User: The target is a gamma-butyrobetaine hydroxylase-like N-terminal domain-containing protein from Pseudomonadota, and the binder is a nanobody.

Target sequence: MLHQPPQQIRLQADRQDLVLVYPDAEYTLPAEYLRVYSPSAEVRGHGHGQAKLQTGKAGISITDLQPAGNYALKITFSDGHDSGLYSWGYLYELASGYATMWPDYLRRLEAAGASREPTEQTLAIPKGKKCPH

Starting design: QVQLQESGGGLVQAGGSLRLTCALSERARSRNAVGWFRQPPGKEREFVASLNWRSGRTHYTDSVKGRFTISRDNAENTLYLQMNSLKTEDTAVYYCAAFRSFDDGIMLFNTYWGQGTQVTVSS

Structure prediction before any mutation:
Amino acid sequence: MLHQPPQQIRLQADRQDLVLVYPDAEYTLPAEYLRVYSPSAEVRGHGHGQAKLQTGKAGISITDLQPAGNYALKITFSDGHDSGLYSWGYLYELASGYATMWPDYLRRLEAAGASREPTEQTLAIPKGKKCPH
Amino acid sequence: QVQLQESGGGLVQAGGSLRLTCALSERARSRNAVGWFRQPPGKEREFVASLNWRSGRTHYTDSVKGRFTISRDNAENTLYLQMNSLKTEDTAVYYCAAFRSFDDGIMLFNTYWGQGTQVTVSS
């Protein structure tokens, strides 16, 4: 089924929570949640259930929001990630599924021995220069 | 600089009319839409009306359709809200805003807000 866009999209003052207003509900989604579930190829991998676990994204914020045509929202994050186009349907899936998908992400982090906390190696570095660590 | 300045608020009897004016700086055109929001006493700020700069397309919240008209004067970079057949429930602080819009929705991200003007409708 086609999904309609939210009636209102607003970003909280700290840029770390996105509010989506629908006719029957209002959802507040952390920027980190949107980032780690980005639909971009970088995050989704091959698209055959091979999603790449995103780590070190605690404290991430949203730096830009732009509609992409009539079908999606482009979100730019503080780490420079801007390649995810959030279809209106996917955005609703993320909103309505937060109570399930966020704990699932945290469980996958724990299972991998990874952390939400950024390190120098998990920050967005535009070039492939070696870090001393 | 992006600046928005409302004027035209006041006290009016039910059934009366008011015209709100918003003077916008030229930089407000960095947003594709302008419009009016209001905050009734004890309530959160709510959408009233919007106008897209390029298309001229307007949208209104249901409770004001047929009574309120949003319009503009491009030469003076001025936005208007003509409010007719006012009701006591229209009592609120009215804010002019410049924001991004898409199809049937609005996006309140880096929105520019005016200071607000009080409208009071007495019975």
């Amino acid at each position: 089924m086609l999904h309609q866009p939210p009636q209102q999209i607003r970003l909280q003052a700290d840029r770390q929570d996105l509010v989506l207003v629908y006719p029957d509900a209002e959802y507040t989604l952390p920027a980190e949640y949107l980032r780690v579930y980005s639909p971009s190829a970088e995050v989704r991998g091959h698209g055959h259930g091979q999603a790449k676990l995103q780590t070190g994204k605690a404290g991430i914020s949203i730096t830009d929001l732009q509609p992409a045509g009539n079908y999606a929202l482009k979100i730019t994050f503080s780490d420079g990630h801007d390649s995810g186009l959030y279809s209106w349907g996917y955005l609703y899936e993320l909103a309505s599924g937060y109570a399930t998908m966020w704990p699932d992400y945290l469980r996958r982090l724990e299972a991998a021995g990874a952390s939400r906390e950024p390190t120098e190696q998990t920050l967005a570095i535009p070039k492939g220069k070696k870090c001393p660590h | 600089q992006v600046q928005l300045q409302e004027s035209g608020g006041g006290l009016v009897q039910a059934g009366g009319s008011l015209r709100l004016t918003c003077a916008l700086s030229e930089r407000a055109r960095s947003r594709n839409a302008v419009g009016w929001f209001r905050q009734p006493p004890g309530k959160e700020r709510e959408f009233v009306a919007s106008l897209n700069w390029r298309s001229g397309r307007t949208h209104y919240t249901d409770s004001v359709k047929g009574r309120f008209t949003i319009s503009r004067d491009n030469a003076e970079n001025t936005l208007y809200l003509q409010m007719n057949s006012l009701k006591t429930e229209d009592t609120a602080v009215y804010y002019c805003a410049a924001f991004r819009s898409f199809d049937d929705g609005i996006m309140l991200f880096n929105t520019y807000w005016g200071q607000g003007t009080q409208v009071t409708v007495s019975s």

How does this design sit?

Advisor: All structures and binding outcomes here are computed, not measured. Numbering is sequential along each chain, and the nanobody binds through its CDR3 loop, including residues 100 to 111. Its Ile106 and Leu108 form backbone hydrogen bonds with target Gln7, Ile9 and Leu11, like an added strand. Phe102, Met107 and Phe109 provide hydrophobic packing, while Arg100 forms a salt bridge with target Asp64. This design is our reference until a step improves on it.

User: Besides their backbone bonds, Ile106 touches target Gln8, and Leu108 touches Gln8 and Arg10. Tell me whether Ile106Leu with Leu108Val affects binding.

Advisor: It seems to: predicted binding weakens sharply, and no reliable pose emerges. Both substitutions preserve hydrophobicity but move a branch point, so shape may matter along this strand.

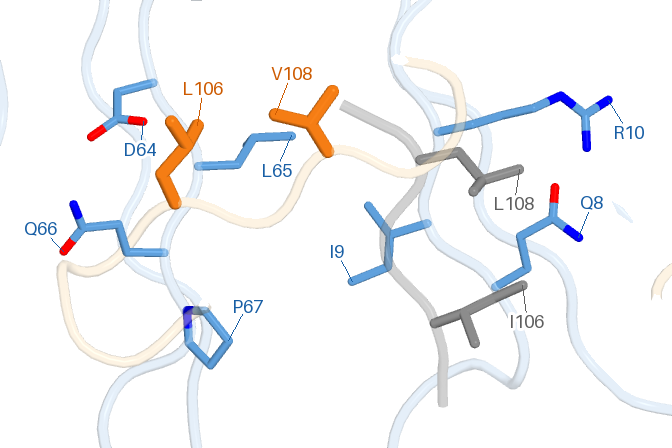
Leu108Val and Ile106Leu overlaid on the reference pose near target Gln8, Ile9 and Arg10, with old side chains gray, new ones orange and target residues blue. In every panel, a dashed line is a polar contact in that particular model; the text follows the consensus of the predictions, so the two can differ.

User: Phe109 rests against target Leu11, Arg15, Thr63, Asp64 and Leu65. Is Phe109Leu, together with Ile106Leu on the strand, likely to strengthen binding?

Advisor: No, it is predicted to weaken it greatly, leaving the placement uncertain. Ile106Leu is common to both steps, which makes it a suspect, though it is not tested alone.

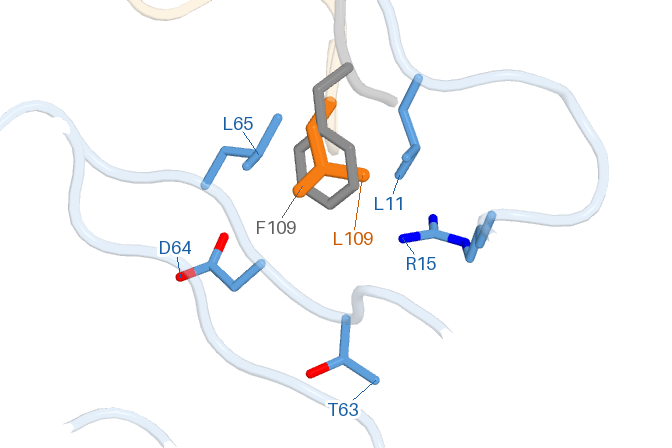
Phe109Leu beside target Leu11, Arg15 and Leu65.

User: Gly105 only grazes target Pro6 and Gln7. What does Gly105Arg do to binding, paired with Phe109Tyr at the Leu11 patch?

Advisor: It weakens predicted binding severely, with no dependable pose. A long charged side chain and an extra hydroxyl could each be hard to accommodate near hydrophobic surface.

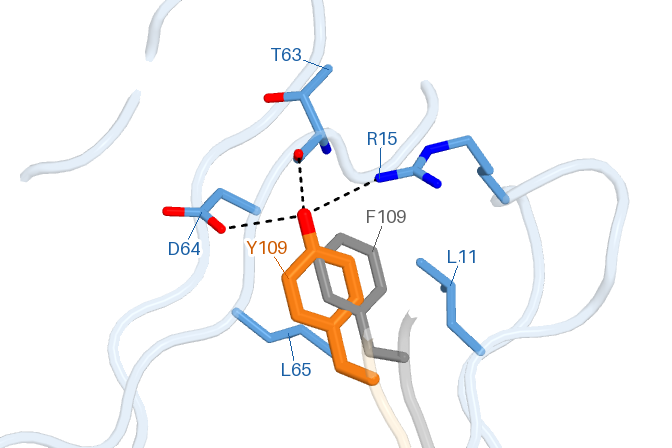
Phe109Tyr beside target Leu11, Asp64 and Leu65.

User: Asp103 lies against target Asn70, and Leu108 against Gln8 and Arg10. Tell me whether Asp103Ile with Leu108Trp affects binding.

Advisor: It seems to: modelled binding falls steeply, and the binder finds no settled position. Tryptophan may crowd the paired strands, and isoleucine offers Asn70 no side-chain hydrogen bond.

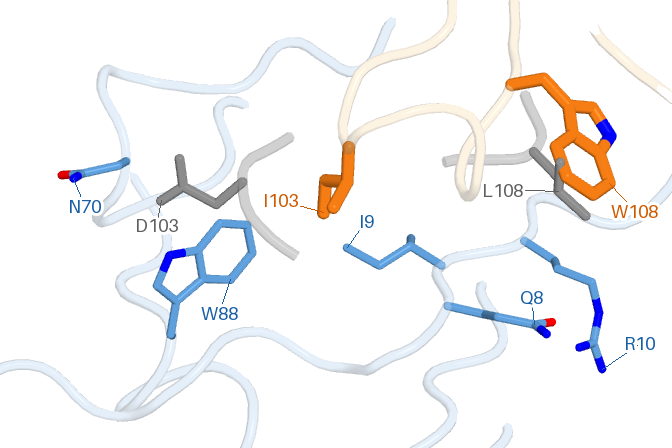
Leu108Trp and Asp103Ile near target Gln8, Arg10 and Asn70.

User: Phe102 contacts target Pro5, Ile9, Pro67 and Trp88, while Ile106 pairs with Gln7 and Ile9. Is Phe102Ser with Ile106Val likely to strengthen binding?

Advisor: No, binding is expected to be far weaker, and the pose is unresolved. Both side chains shrink, and serine plausibly leaves the hydrophobic patch by Trp88 uncovered.

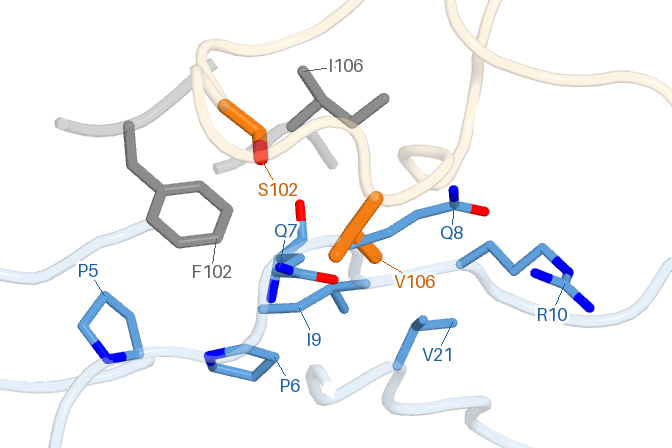
Phe102Ser and Ile106Val overlaid on the reference pose near target Pro5, Gln8 and Ile9.

User: What does Phe102Leu with Phe109Leu do to binding, replacing the rings by target Trp88 and Leu11?

Advisor: It weakens predicted binding greatly, again without a trustworthy pose. Trimming both at once may remove too much packing when nothing compensates.

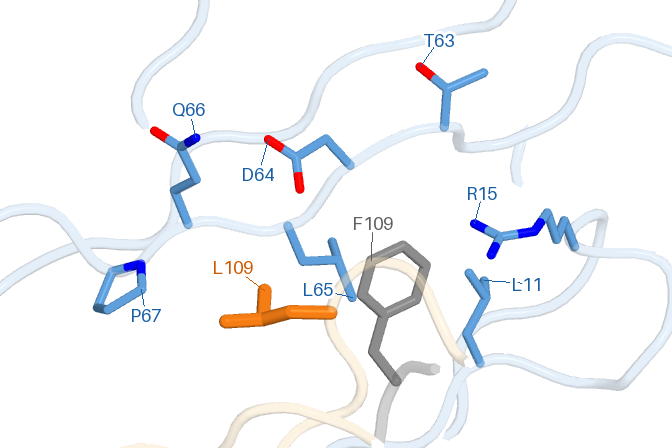
Phe109Leu near target Leu11, Leu65 and Pro67.

User: Tell me whether Phe102Gly, at the target's Trp88 patch, affects binding when paired with Gly105Ala, by its Pro6 and Gln7.

Advisor: It seems to: computed binding is much weaker, and no clear arrangement appears. An added methyl group probably cannot replace a whole ring, and glycine may loosen the loop.

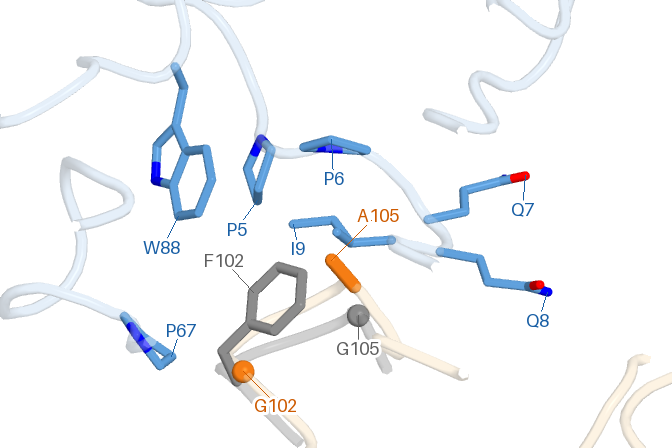
Phe102Gly and Gly105Ala overlaid on the reference pose near target Pro5, Ile9 and Trp88.

User: Asn110 hydrogen-bonds to target Arg15, which Phe109 also touches. Is Phe109Ala with Asn110Ile likely to strengthen binding?

Advisor: No, the prediction is a large loss, with no credible pose. Alanine offers Leu11 little to rest against, and isoleucine's side chain cannot hydrogen-bond to Arg15, so either could contribute.

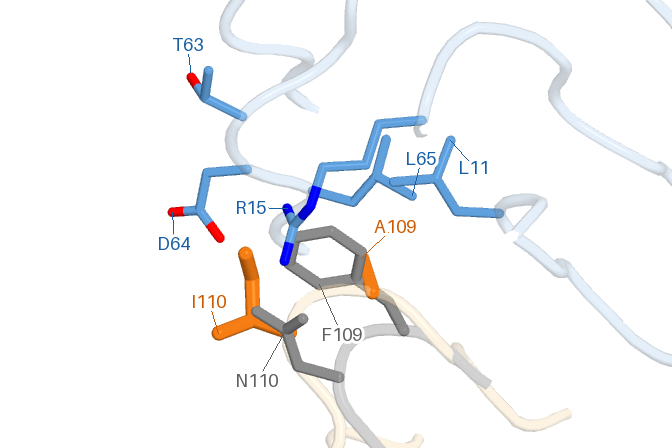
Phe109Ala and Asn110Ile beside target Leu11, Arg15 and Leu65.

User: Met107 nestles against target Ile9, Leu65 and Pro67, and shares Leu65 with Phe109. What does Met107Phe with Phe109Val do to binding?

Advisor: It weakens predicted binding, though less drastically than the earlier steps. The pose is too uncertain for contacts to explain why, or to single out either substitution.

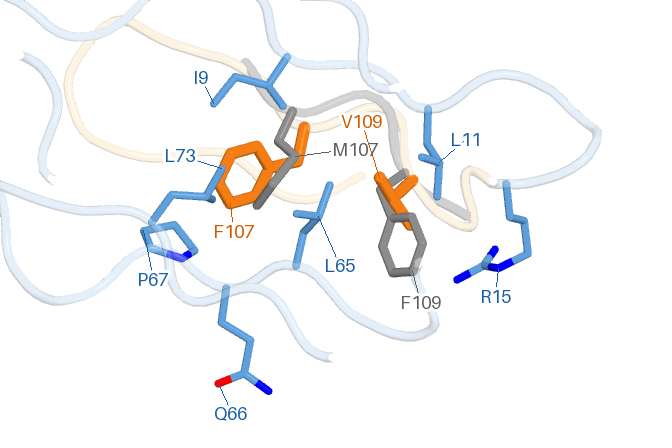
Met107Phe and Phe109Val among target Ile9, Leu11, Leu65 and Pro67.

User: Tell me whether Phe109Val affects binding when paired with Asn110Asp, changing both residues that touch target Arg15.

Advisor: It seems to: predicted binding improves, and this becomes the reference. Val109 keeps contact with target Leu11 and Leu65, while Asp110 turns the hydrogen bond with Arg15 into a salt bridge. That charge pairing plausibly offsets the smaller packing surface, though neither substitution is tested alone.

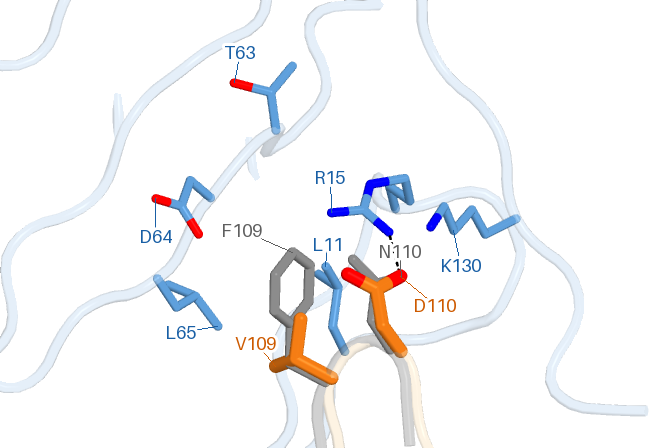
Phe109Val and Asn110Asp beside target Leu11, Arg15 and Leu65.

User: On this new reference, is Ile106Asn with Leu108Ala likely to strengthen binding? Those are the strand residues over target Gln8 and Arg10.

Advisor: No, it is predicted to weaken it badly, and the pose becomes unreliable. Backbone bonds remain chemically possible, but asparagine and alanine favor strands less and offer less hydrophobic surface, which may undermine the pairing.

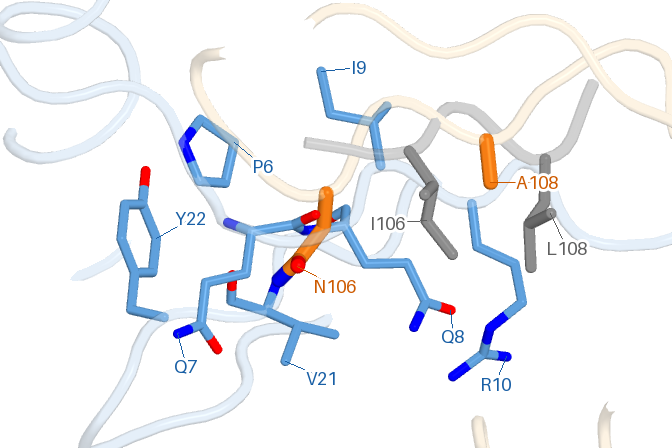
Ile106Asn and Leu108Ala overlaid on the reference pose near target Gln7, Gln8, Ile9 and Arg10.

User: Phe102 and Met107 both touch target Ile9 and Pro67. What does Phe102Ile with Met107Val do to binding?

Advisor: It weakens modelled binding sharply, with no convincing placement. Shortening both side chains may leave the surface between Ile9 and Pro67 underfilled.

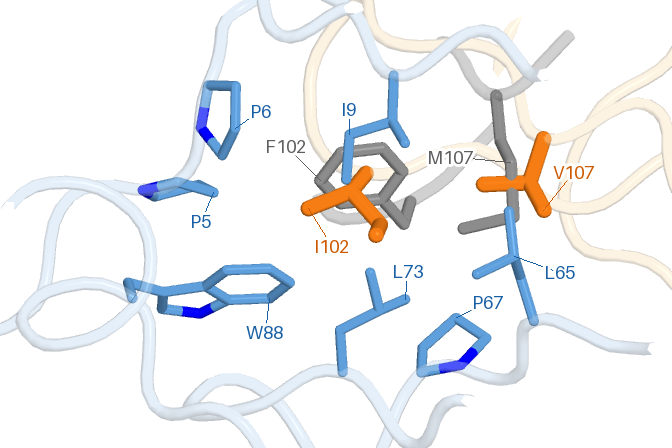
Phe102Ile and Met107Val near target Ile9, Pro67 and Trp88.

User: Tell me whether Gly105Ile with Met107Phe affects binding. The glycine skims target Pro6 and Gln7, and the methionine meets Ile9, Leu65 and Pro67.

Advisor: It seems to: predicted binding improves, and both substitutions enter the reference. Ile105 now covers target Pro5, Ile9 and Trp88. Phe102 gives up those contacts, keeping Pro67 and gaining Gly69, while Phe107 meets Ile9, Pro67 and Leu73. The pair probably fills this hydrophobic surface more completely. Met107Phe also appears in an earlier losing pair, so its value may depend on its neighbors.

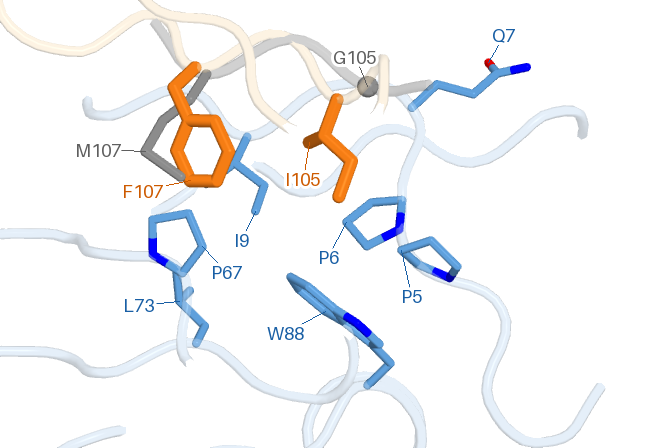
Met107Phe and Gly105Ile among target Pro5, Ile9, Pro67, Leu73 and Trp88.

User: Phe102 now touches target Pro67 and Gly69, while Leu108 rests on Arg10 and backbone-bonds to Ile9 and Leu11. Is Phe102Leu with Leu108Arg likely to strengthen binding?

Advisor: No, predicted binding is far weaker. Leu102 retains only Pro67. Arg108 keeps the bond to Ile9, loses the one to Leu11, and lies against target Arg10. Repulsion between the two positive charges is a likely cause, although the leucine may contribute.

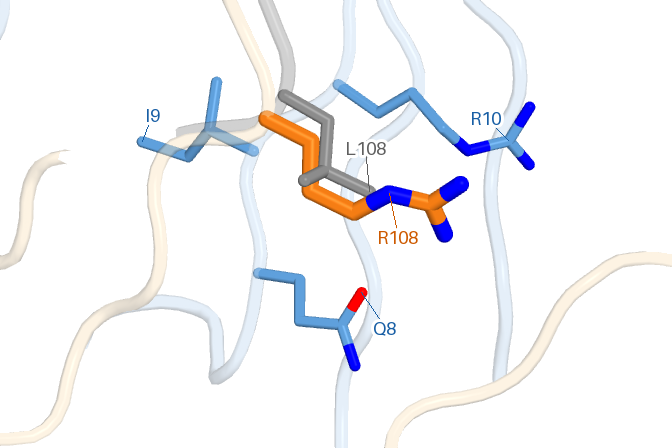
Leu108Arg beside target Gln8, Ile9 and Arg10.

User: Asp103 now just brushes target Asn70, and Thr111 has no lasting contact with the target. What does Asp103Asn with Thr111Pro do to binding?

Advisor: It strengthens predicted binding, so both are carried forward. Asn103 hydrogen-bonds to Asn70, perhaps because its amide can both donate and accept. Pro111 still makes no consistent contact. It might stiffen the loop, but the contacts do not reveal its share.

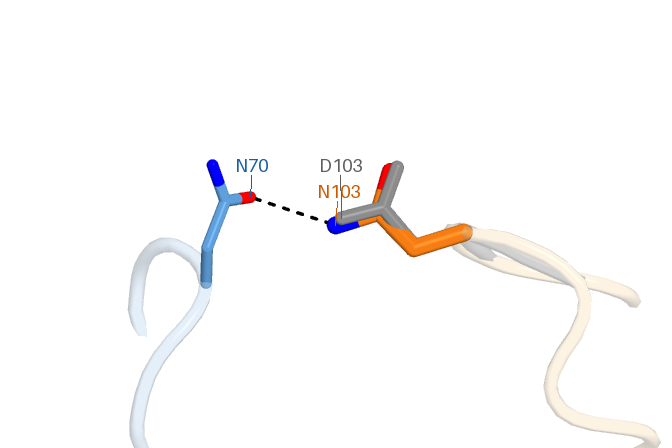
Asp103Asn beside target Asn70.

User: Tell me whether Phe102Ile with Leu108Ile affects binding, given the ring's contacts with target Pro67 and Gly69 and the leucine's place over Arg10.

Advisor: It seems to: predicted binding improves, making this the reference. Ile102 touches only Pro67. Ile108 keeps both backbone bonds and the Arg10 contact, and also reaches Gln8, while binder Arg100 loses a hydrogen bond to the backbone of target Leu65.

Isoleucine favors strands, but so does the valine in the first, losing pair, so size and context probably matter too. Phe102Ile may be tolerated now because Ile105 covers the Trp88 patch.

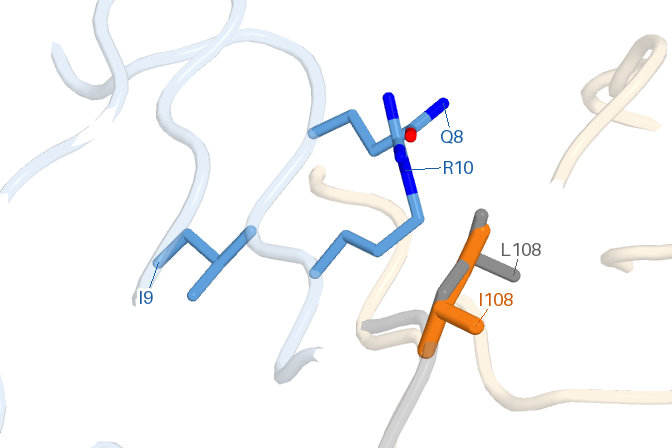
Leu108Ile beside target Gln8, Ile9 and Arg10.

User: Which design is best overall?

Advisor: That last reference, which is predicted to bind far better than the start, with a confidently modelled interface.

Final design: QVQLQESGGGLVQAGGSLRLTCALSERARSRNAVGWFRQPPGKEREFVASLNWRSGRTHYTDSVKGRFTISRDNAENTLYLQMNSLKTEDTAVYYCAAFRSINDIIFIVDPYWGQGTQVTVSS

It carries Phe102Ile, Asp103Asn, Gly105Ile, Met107Phe, Leu108Ile, Phe109Val, Asn110Asp and Thr111Pro. Outside CDR3, the binder's framework Phe47 rests on target Arg10. In its CDR2, Ser50 hydrogen-bonds to target Gln8, Arg57 touches Gln7, and His59 contacts Val21 and hydrogen-bonds to Glu26.

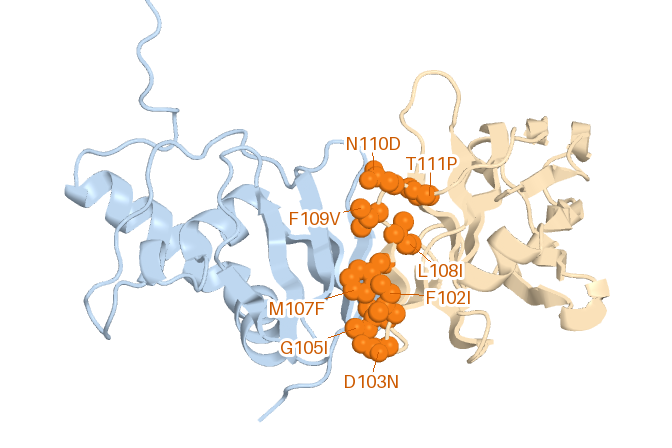
The final complex, with the target pale blue, the binder pale orange and side chains that differ from the start as orange spheres.

User: So what does this target want from a binder?

Advisor: The predictions favor a CDR3 strand paired with target Gln7, Ile9 and Leu11, with isoleucine at binder positions 106 and 108. They favor hydrophobic cover beside it: Ile105 on target Pro5, Ile9 and Trp88, Phe107 on Ile9, Pro67 and Leu73, Ile102 on Pro67, and Val109 on Leu11. At the edges, they favor an acidic residue at 110 facing target Arg15 and an amide at 103 facing Asn70.

They disfavor positive charge at 108, next to target Arg10, and shrinking hydrophobic side chains without compensation. Every pair that replaces Ile106 or puts a very small or very bulky residue at 108 also fares poorly. Because substitutions always come in pairs, these preferences apply most securely to the combinations modelled.